User: Which surface of this putative bacterial N-acetyltransferase does a 64-residue minibinder cover?

Target: MADKSVHGDAMRIDYAVEPELSADAFIDVLERSGLAERRPVGDRPRVEAMLRNAGLIVTARADGRLVGVARSITDFVYCCYLSDLAVDRALQGRGIGKELMRRTRDAMGPGTMCLLLSAPKAVSFYEQAGLTRHGQAFLFTDLD

Starting binder: MTQRERNIESTIRYYLRRIRINKRLKKTTSDPERAERAIKRFQEALKRYAKKNGLDYEEVIRRH

Predicted starting complex, target first:
Amino acid sequence: MADKSVHGDAMRIDYAVEPELSADAFIDVLERSGLAERRPVGDRPRVEAMLRNAGLIVTARADGRLVGVARSITDFVYCCYLSDLAVDRALQGRGIGKELMRRTRDAMGPGTMCLLLSAPKAVSFYEQAGLTRHGQAFLFTDLD
Amino acid sequence: MTQRERNIESTIRYYLRRIRINKRLKKTTSDPERAERAIKRFQEALKRYAKKNGLDYEEVIRRH
């Protein structure tokens, strides 16, 4: 008699491209990840504009529940800026963030430059994922 | 249609759009080999995605 207790226990993460991800779902996963502290989640019209103007939104869902997101601005052929990478804190350390980055990279044509700006605490994560520091980034500081 | 089914469909349409755009680009670009590499990359990504989700690649192409 087969032992059914061995089957089906591993958490399954489904990945997809969701161009119509709602602002509510996006804000919720940002809050659960801790990234909301660094994003304008209290300004709903601005968040809606961020989602509307994104070139690629990749999601991670555990049994239908949104547990991760990668939102990128891109033309798909030359440049991609990975603006938001968020994974639910309860599920961090399981490779979800790395897989979201891989799918973002895979969504780009050859030779597309994919950039991100790391939070100070996440630098080692990106280095362990094989990303190279790029020392030629500059910011306009007078757009406020 | 379930949320999961909608997400699978949106992902398929994403890859198909990338393929179509690069096929058009191949006809006009000064670097058609780069466009061909993009086409093959997206075709392989779509094949893998379809297989993982129990879909037949050729039927996906025919239906879209």

Reply: The site takes in the target's strand and loop residues from R12 to P19, nearby L56, R61, F76 and V77, and a helix and loop running from R103 to T112. It offers a mixture of hydrophobic side chains, charges and backbone groups. Every structure and outcome here comes from computation, and none is measured in an experiment. Each variant is compared with the reference, meaning the best binder so far.

User: What happens with R to F at position 18, in the binder's first helix?

Reply: The starting binder has no reliable placement on the target, so R18 has no assignable partners. This variant ranks worse. Its placement is also uncertain, and contacts cannot explain the result.

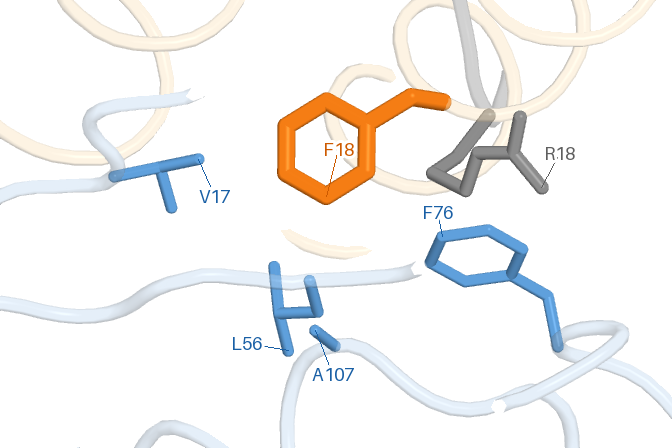
R to F at position 18, with the old side chain gray, the new one orange, and target V17, L56, F76 and A107 blue. Each close-up shows one of several predicted models, with close polar atoms joined by dashes; the description keeps to bonds found in a majority of the models.

User: And T to Q at position 11, in the same helix?

Reply: What T11 touches in the starting binder is unknown. The mutation underperforms in silico. Glutamine is longer and more flexible, but no dependable pose shows whether that matters.

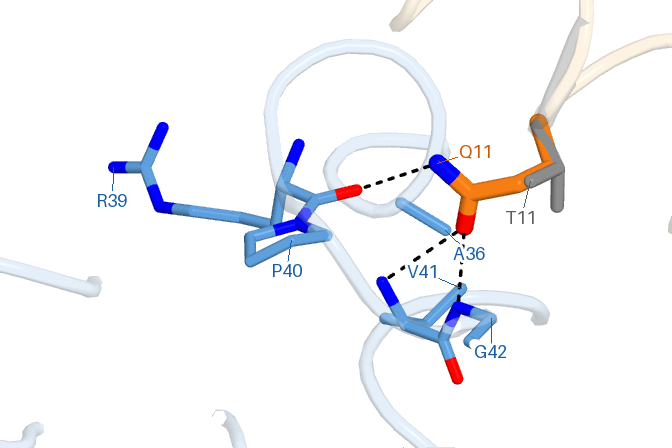
T to Q at position 11 near target R39, P40 and V41, with the old binder overlaid on the new pose.

User: How about R to H at position 18?

Reply: Again R18 has no defined partner. The variant is predicted to bind worse, and its position on the target is too uncertain to suggest why.

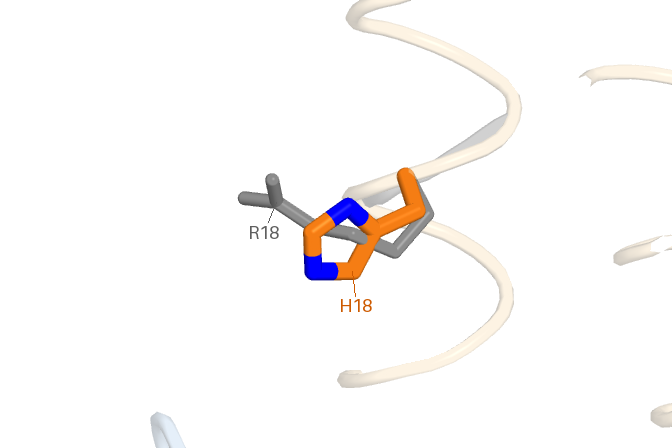
R to H at position 18, with the old binder overlaid on the new pose and no target residue nearby.

User: In the second helix, what does F to L at position 42 do?

Reply: The contacts of F42 are likewise unresolved at this stage. Leucine ranks worse, still without a settled pose. The larger aromatic surface may be useful, though that is only a guess.

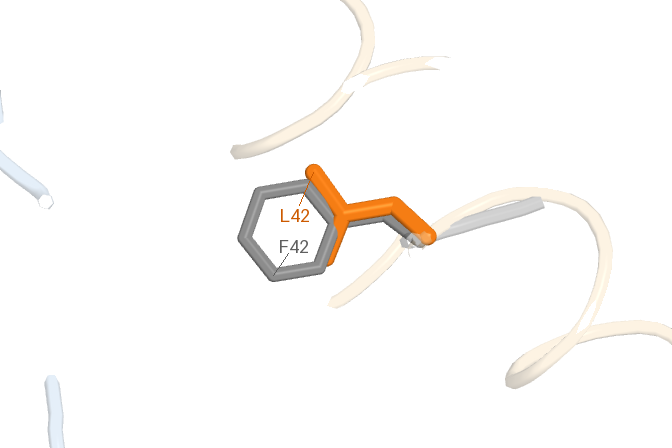
F to L at position 42, with the old binder superposed on the new pose and no target residue in range.

User: What about R to V at position 18?

Reply: This replaces the same unplaced arginine, and it underperforms in silico with no trustworthy pose. Since phenylalanine, histidine and valine all fall short, arginine's length or charge may matter.

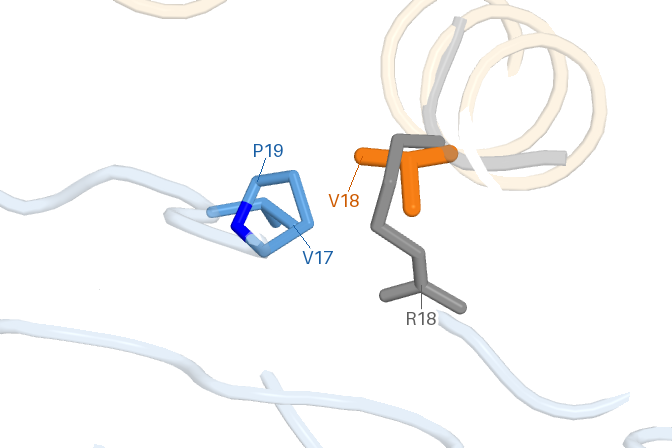
R to V at position 18 near target V17 and P19, with the old binder overlaid on the new pose.

User: How does A to V at position 45 fare?

Reply: A45 sits in the second helix, with no established contacts. The variant ranks far better and becomes the reference. The binder now has a defined pose, with V45 against target D106. The two extra methyl groups probably fill space beside the target helix and help seat the binder.

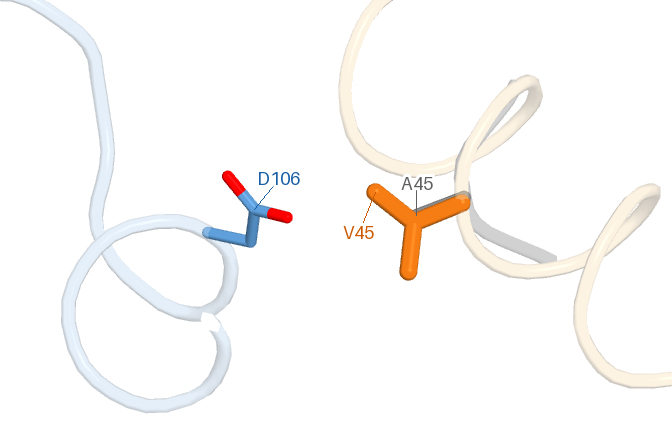
A to V at position 45, beside target D106.

User: With V45 kept, what about K to E at position 52?

Reply: K52, further along the second helix, has no consistent contact with the target. The mutation is predicted to stabilize the complex and is carried forward. E52 forms a salt bridge with target R103, so the likely gain is an attraction where lysine offers a like charge.

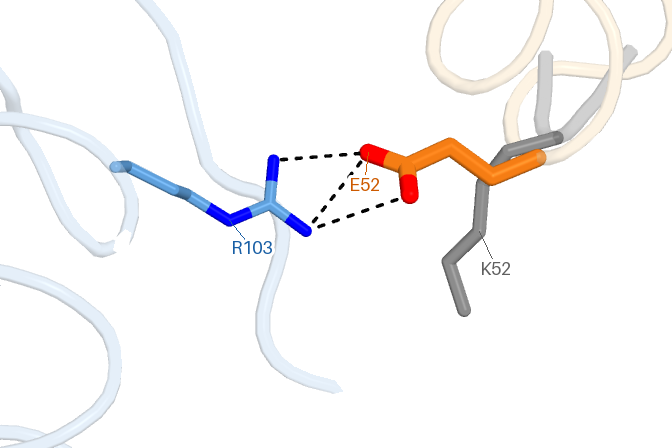
K to E at position 52, beside target R103.

User: What does R to F at position 37 do?

Reply: R37, in the second helix, only grazes target P110. The variant ranks about the same, and the reference stays. F37 rests against P110, but the added contact apparently brings little net benefit.

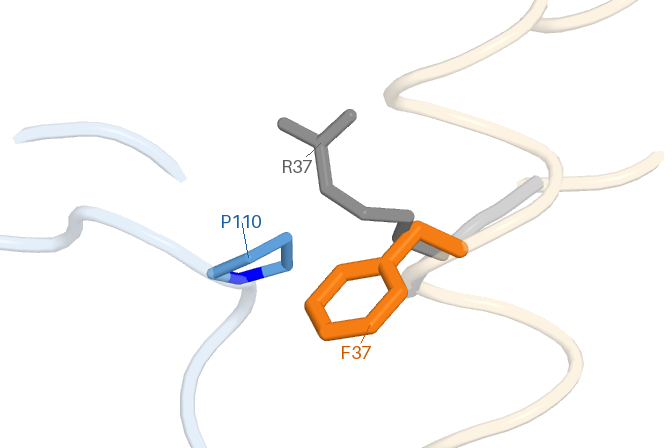
R to F at position 37, beside target P110.

User: And R to H at position 37?

Reply: Starting from the same glancing contact with target P110, the ranking is again essentially unchanged. H37 lies against the proline. Elsewhere, binder R41 gains a hydrogen bond to the backbone of target R105, while binder Q3 loses one to target R61. Position 37 seems tolerant, and arginine stays.

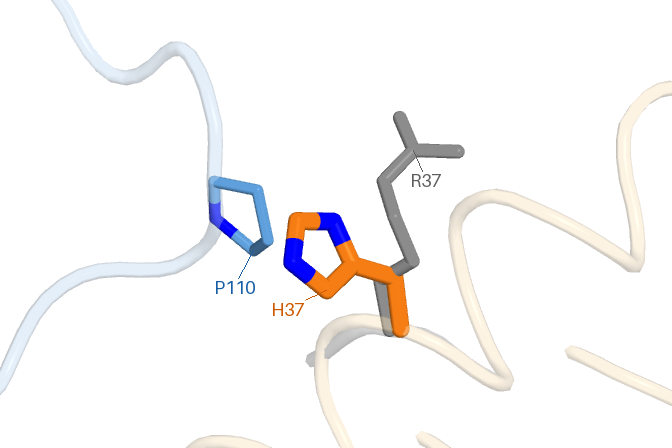
R to H at position 37, beside target P110.

User: How about Q to I at position 3?

Reply: Q3, early in the first helix, hydrogen bonds to target R61. The variant performs about as well as the reference in silico and is not kept. I3 only brushes R61, while binder N7 gains contact with target A16. The hydrogen bond appears dispensable, or the new contact offsets its loss.

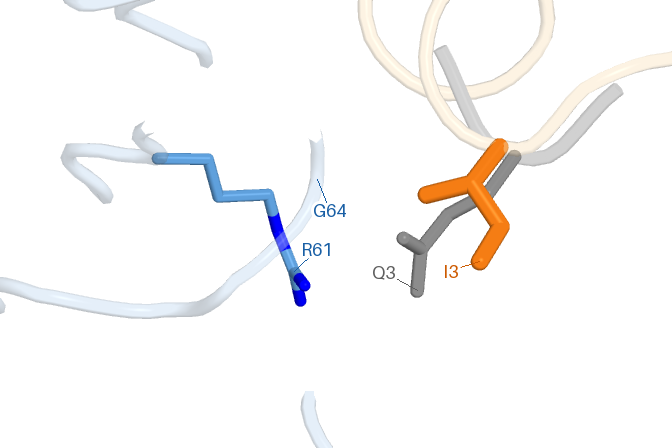
Q to I at position 3, with target R61 and G64.

User: What if Y to F at position 14 comes with R to H at position 41?

Reply: Binder Y14, in the first helix, nestles among target V17, L56, F76 and A107 and hydrogen bonds to the A107 backbone. R41, in the second, bonds to the backbone of target M108. The pair is predicted to bind better and becomes the reference.

F14 keeps the hydrophobic contacts without the hydrogen bond. H41 leans on target D106 and bonds to its backbone, and binder Q3 loses its bond to target R61. The compact histidine may fit the end of the target helix better, but this variant alone cannot apportion the credit.

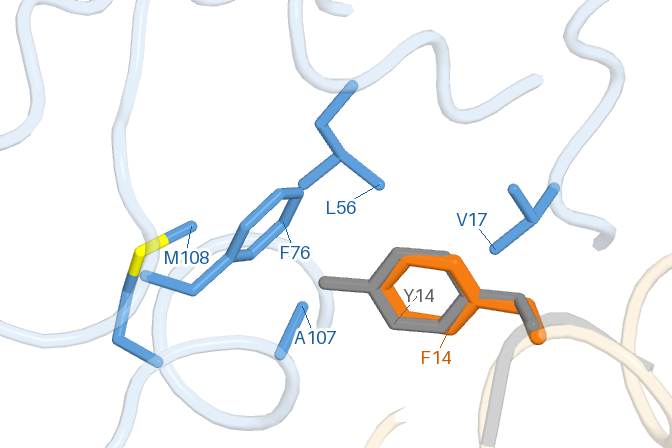
Y to F at position 14, among target V17, L56, F76, A107 and M108.

User: What happens with T to F at position 11?

Reply: T11 both touches target V17 and hydrogen bonds to its backbone. This mutation is predicted to destabilize the complex greatly. F11 still touches V17, but its side chain cannot make the bond. Also lost are binder R4's salt bridge with target D14, binder N7's hydrogen bond to target E18, and binder Y49's bond to the backbone of target Y15.

The binder's own Y15 gains contact with target D106 and a bond to the A107 backbone. The bulky ring probably shifts the binder away from the target strand.

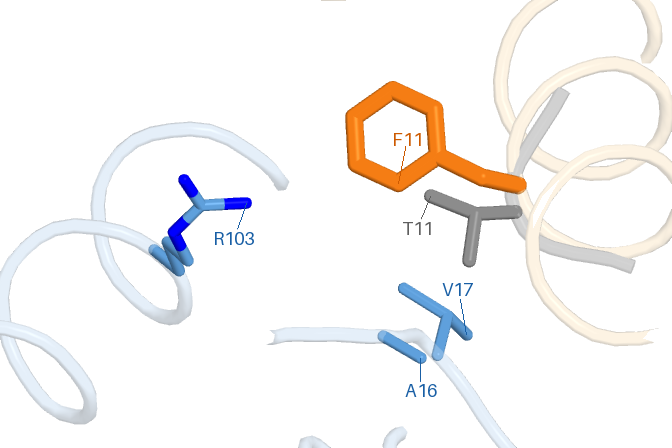
T to F at position 11, with target A16, V17 and R103.

User: And A to E at position 38 together with R to E at position 48?

Reply: Both are in the second helix, where A38 sits against target P110 and R48 makes a salt bridge with target D106. The variant ranks worse. E38 contacts target G109 and P110, and binder H41 also reaches P110, but E48 has no lasting partner. Losing the salt bridge is a plausible cause, as is placing a charge against an uncharged loop, and the two cannot be separated here.

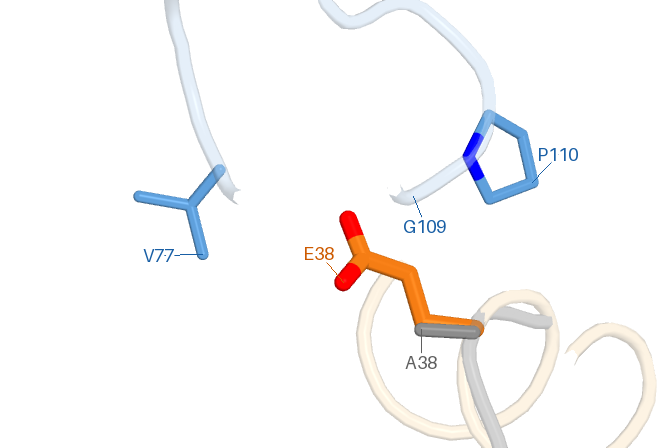
A to E at position 38, with target V77, G109 and P110.

User: What about R to Y at position 48 with Y to M at position 49?

Reply: R48 pairs with target D106, and its neighbor Y49 hydrogen bonds to the backbone of target Y15. This combination underperforms in silico. Y48 merely skims target R102 and R103, and M49 makes no persistent contact. A new backbone hydrogen bond between binder E52 and target R12 apparently cannot make up for the lost polar links.

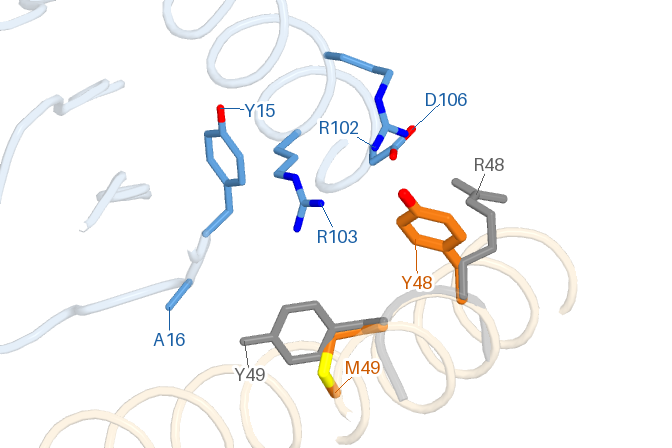
R to Y at position 48 and Y to M at position 49, with target Y15, R102, R103 and D106.

User: How does R to Y at position 34 compare?

Reply: R34, in the second helix, hydrogen bonds to the backbones of target V77 and P110. The result is about level with the reference, so arginine remains. Y34 lies against P110, and that contact between ring and proline may compensate for the missing bonds.

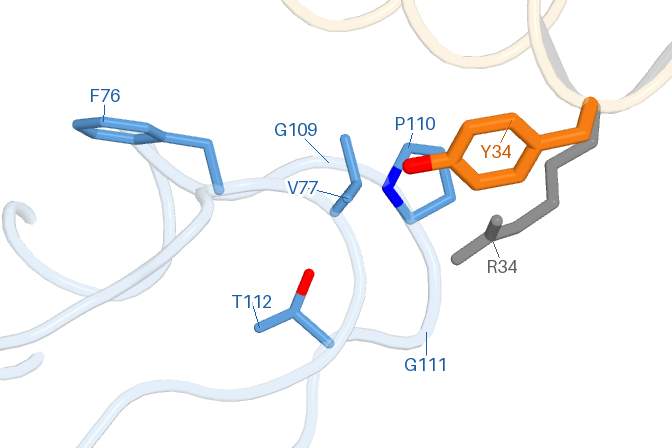
R to Y at position 34, with target F76, V77 and the loop from G109 to T112.

User: What do V to H at position 45 and Y to F at position 49 do together?

Reply: V45 touches target D106, while Y49 bonds to the backbone of target Y15. The variant is predicted to bind worse. H45 still meets D106, but F49, lacking the hydroxyl, has only faint contact with target Y15 and R103. Binder R48 loses its salt bridge to D106, and binder Y15 its contact with target A107. The missing hydroxyl, crowding by histidine, or both could be responsible.

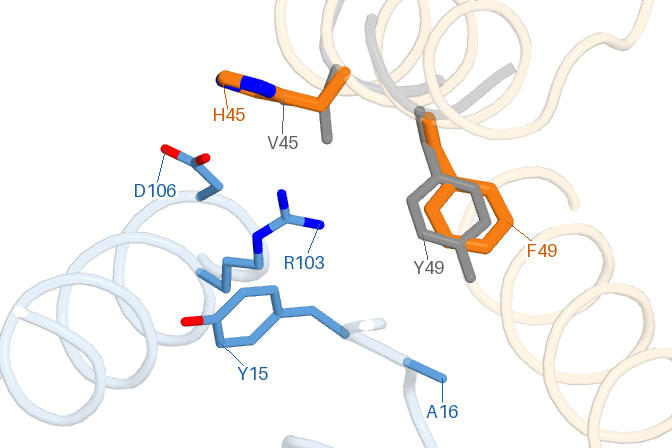
V to H at position 45 and Y to F at position 49, with target Y15, A16, R103 and D106.

User: And S to Y at position 10 with H to Y at position 41?

Reply: S10, in the first helix, hydrogen bonds to the backbone of target V17. H41 touches target D106 and bonds to its backbone. The pair ranks far worse. Y10 contacts target V17 and P19 but lacks the bond. Y41 bonds to the backbone of target R105 instead and spreads over D106, G109 and P110. The larger side chains may prevent a close fit, though neither mutation can be blamed alone.

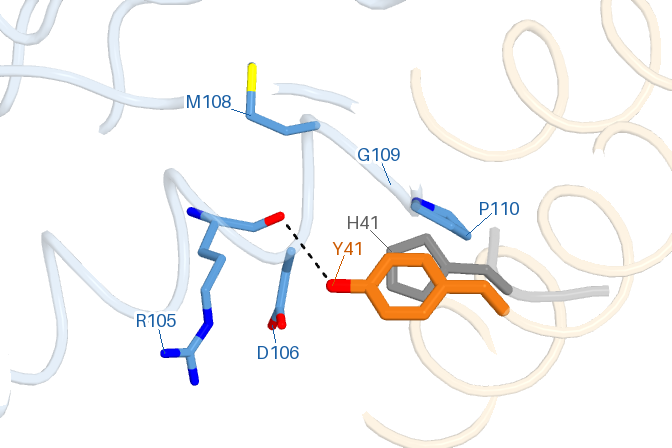
H to Y at position 41, with target R105, D106, M108, G109 and P110.

User: What happens with F to Y at position 14, restoring the tyrosine?

Reply: F14 is surrounded by target V17, L56, F76 and A107. The ranking hardly moves, and F14 stays. Y14 keeps those contacts and regains the bond to the A107 backbone, so the ring seems to matter more than the hydroxyl. This also suggests that H41 supplies the gain seen when positions 14 and 41 change together.

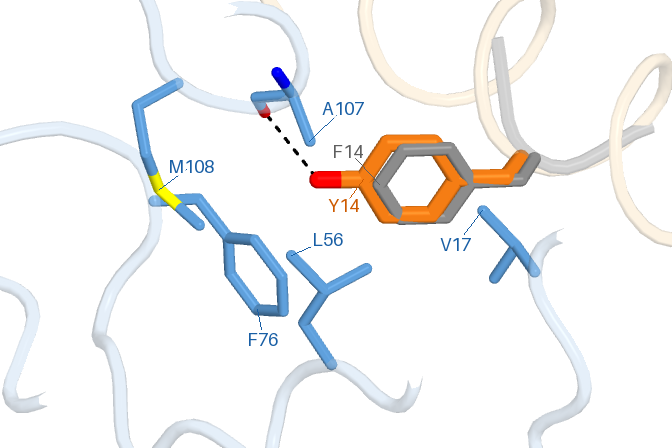
F to Y at position 14, among target V17, L56, F76, A107 and M108.

User: How about R to V at position 18 with E to Q at position 52?

Reply: In the reference, R18 lies against target F76, and E52 forms the salt bridge with target R103. The variant underperforms by a wide margin in silico. V18 still touches F76, Q52 hydrogen bonds to R103, and binder H41 gains contact with target P110. Trading the charge pair for a neutral bond probably costs something, but valine at 18 also ranks worse in the starting binder, so both may contribute.

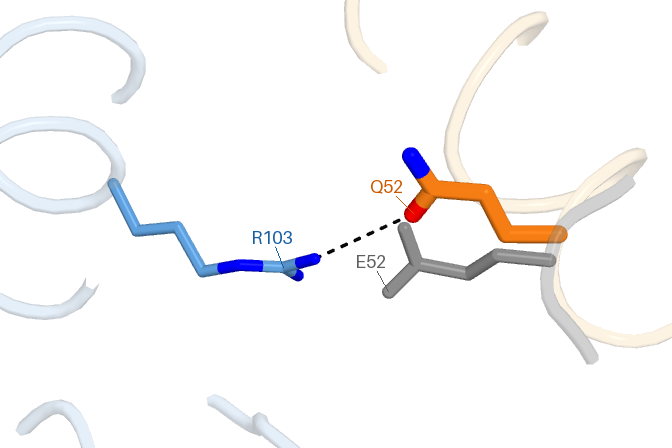
E to Q at position 52, beside target R103.

User: Which design ranks best overall?

Reply: It carries A to V at position 45, K to E at position 52, Y to F at position 14 and R to H at position 41. It ranks far better than the start, and its interface is predicted with confidence.

Its sequence is: MTQRERNIESTIRFYLRRIRINKRLKKTTSDPERAERAIKHFQEVLKRYAKENGLDYEEVIRRH

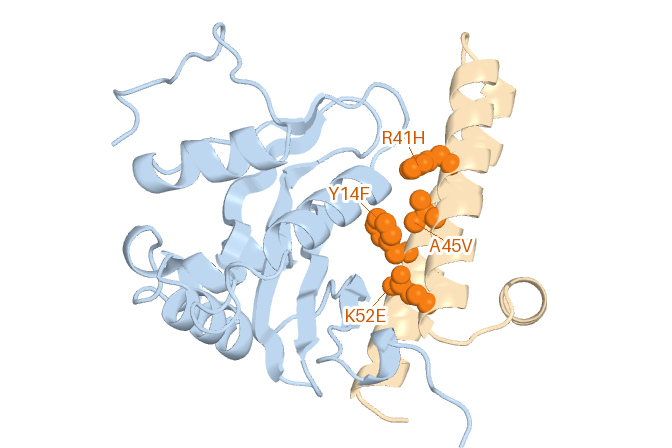
The whole final complex, with the target pale blue, the binder pale orange and the side chains that differ from the start as orange spheres.

User: So what does this target want from a binder?

Reply: On the binder's first helix, the predictions favor small hydroxyl side chains at positions 10 and 11, bonding to the backbone of target V17. They also favor an aromatic ring at 14, either F or Y, in the patch formed by target V17, L56, F76 and A107, and keeping arginine at 18 beside target F76.

On the second helix, they favor valine at 45 and histidine at 41 against target D106, with binder F42 covering target A107 to G109. Complementary charges lie alongside, binder R48 with target D106 and binder E52 with target R103, while binder Y49 reaches the target strand's backbone. The support for binder S10, R48 and Y49 comes from paired mutations, so it is less direct. Positions 3, 34 and 37 tolerate the replacements tried.

The predictions disfavor bulky rings where small polar residues meet the target strand, and combinations that break the salt bridges to target R103 or D106. Touching more of the target does not by itself earn a better ranking.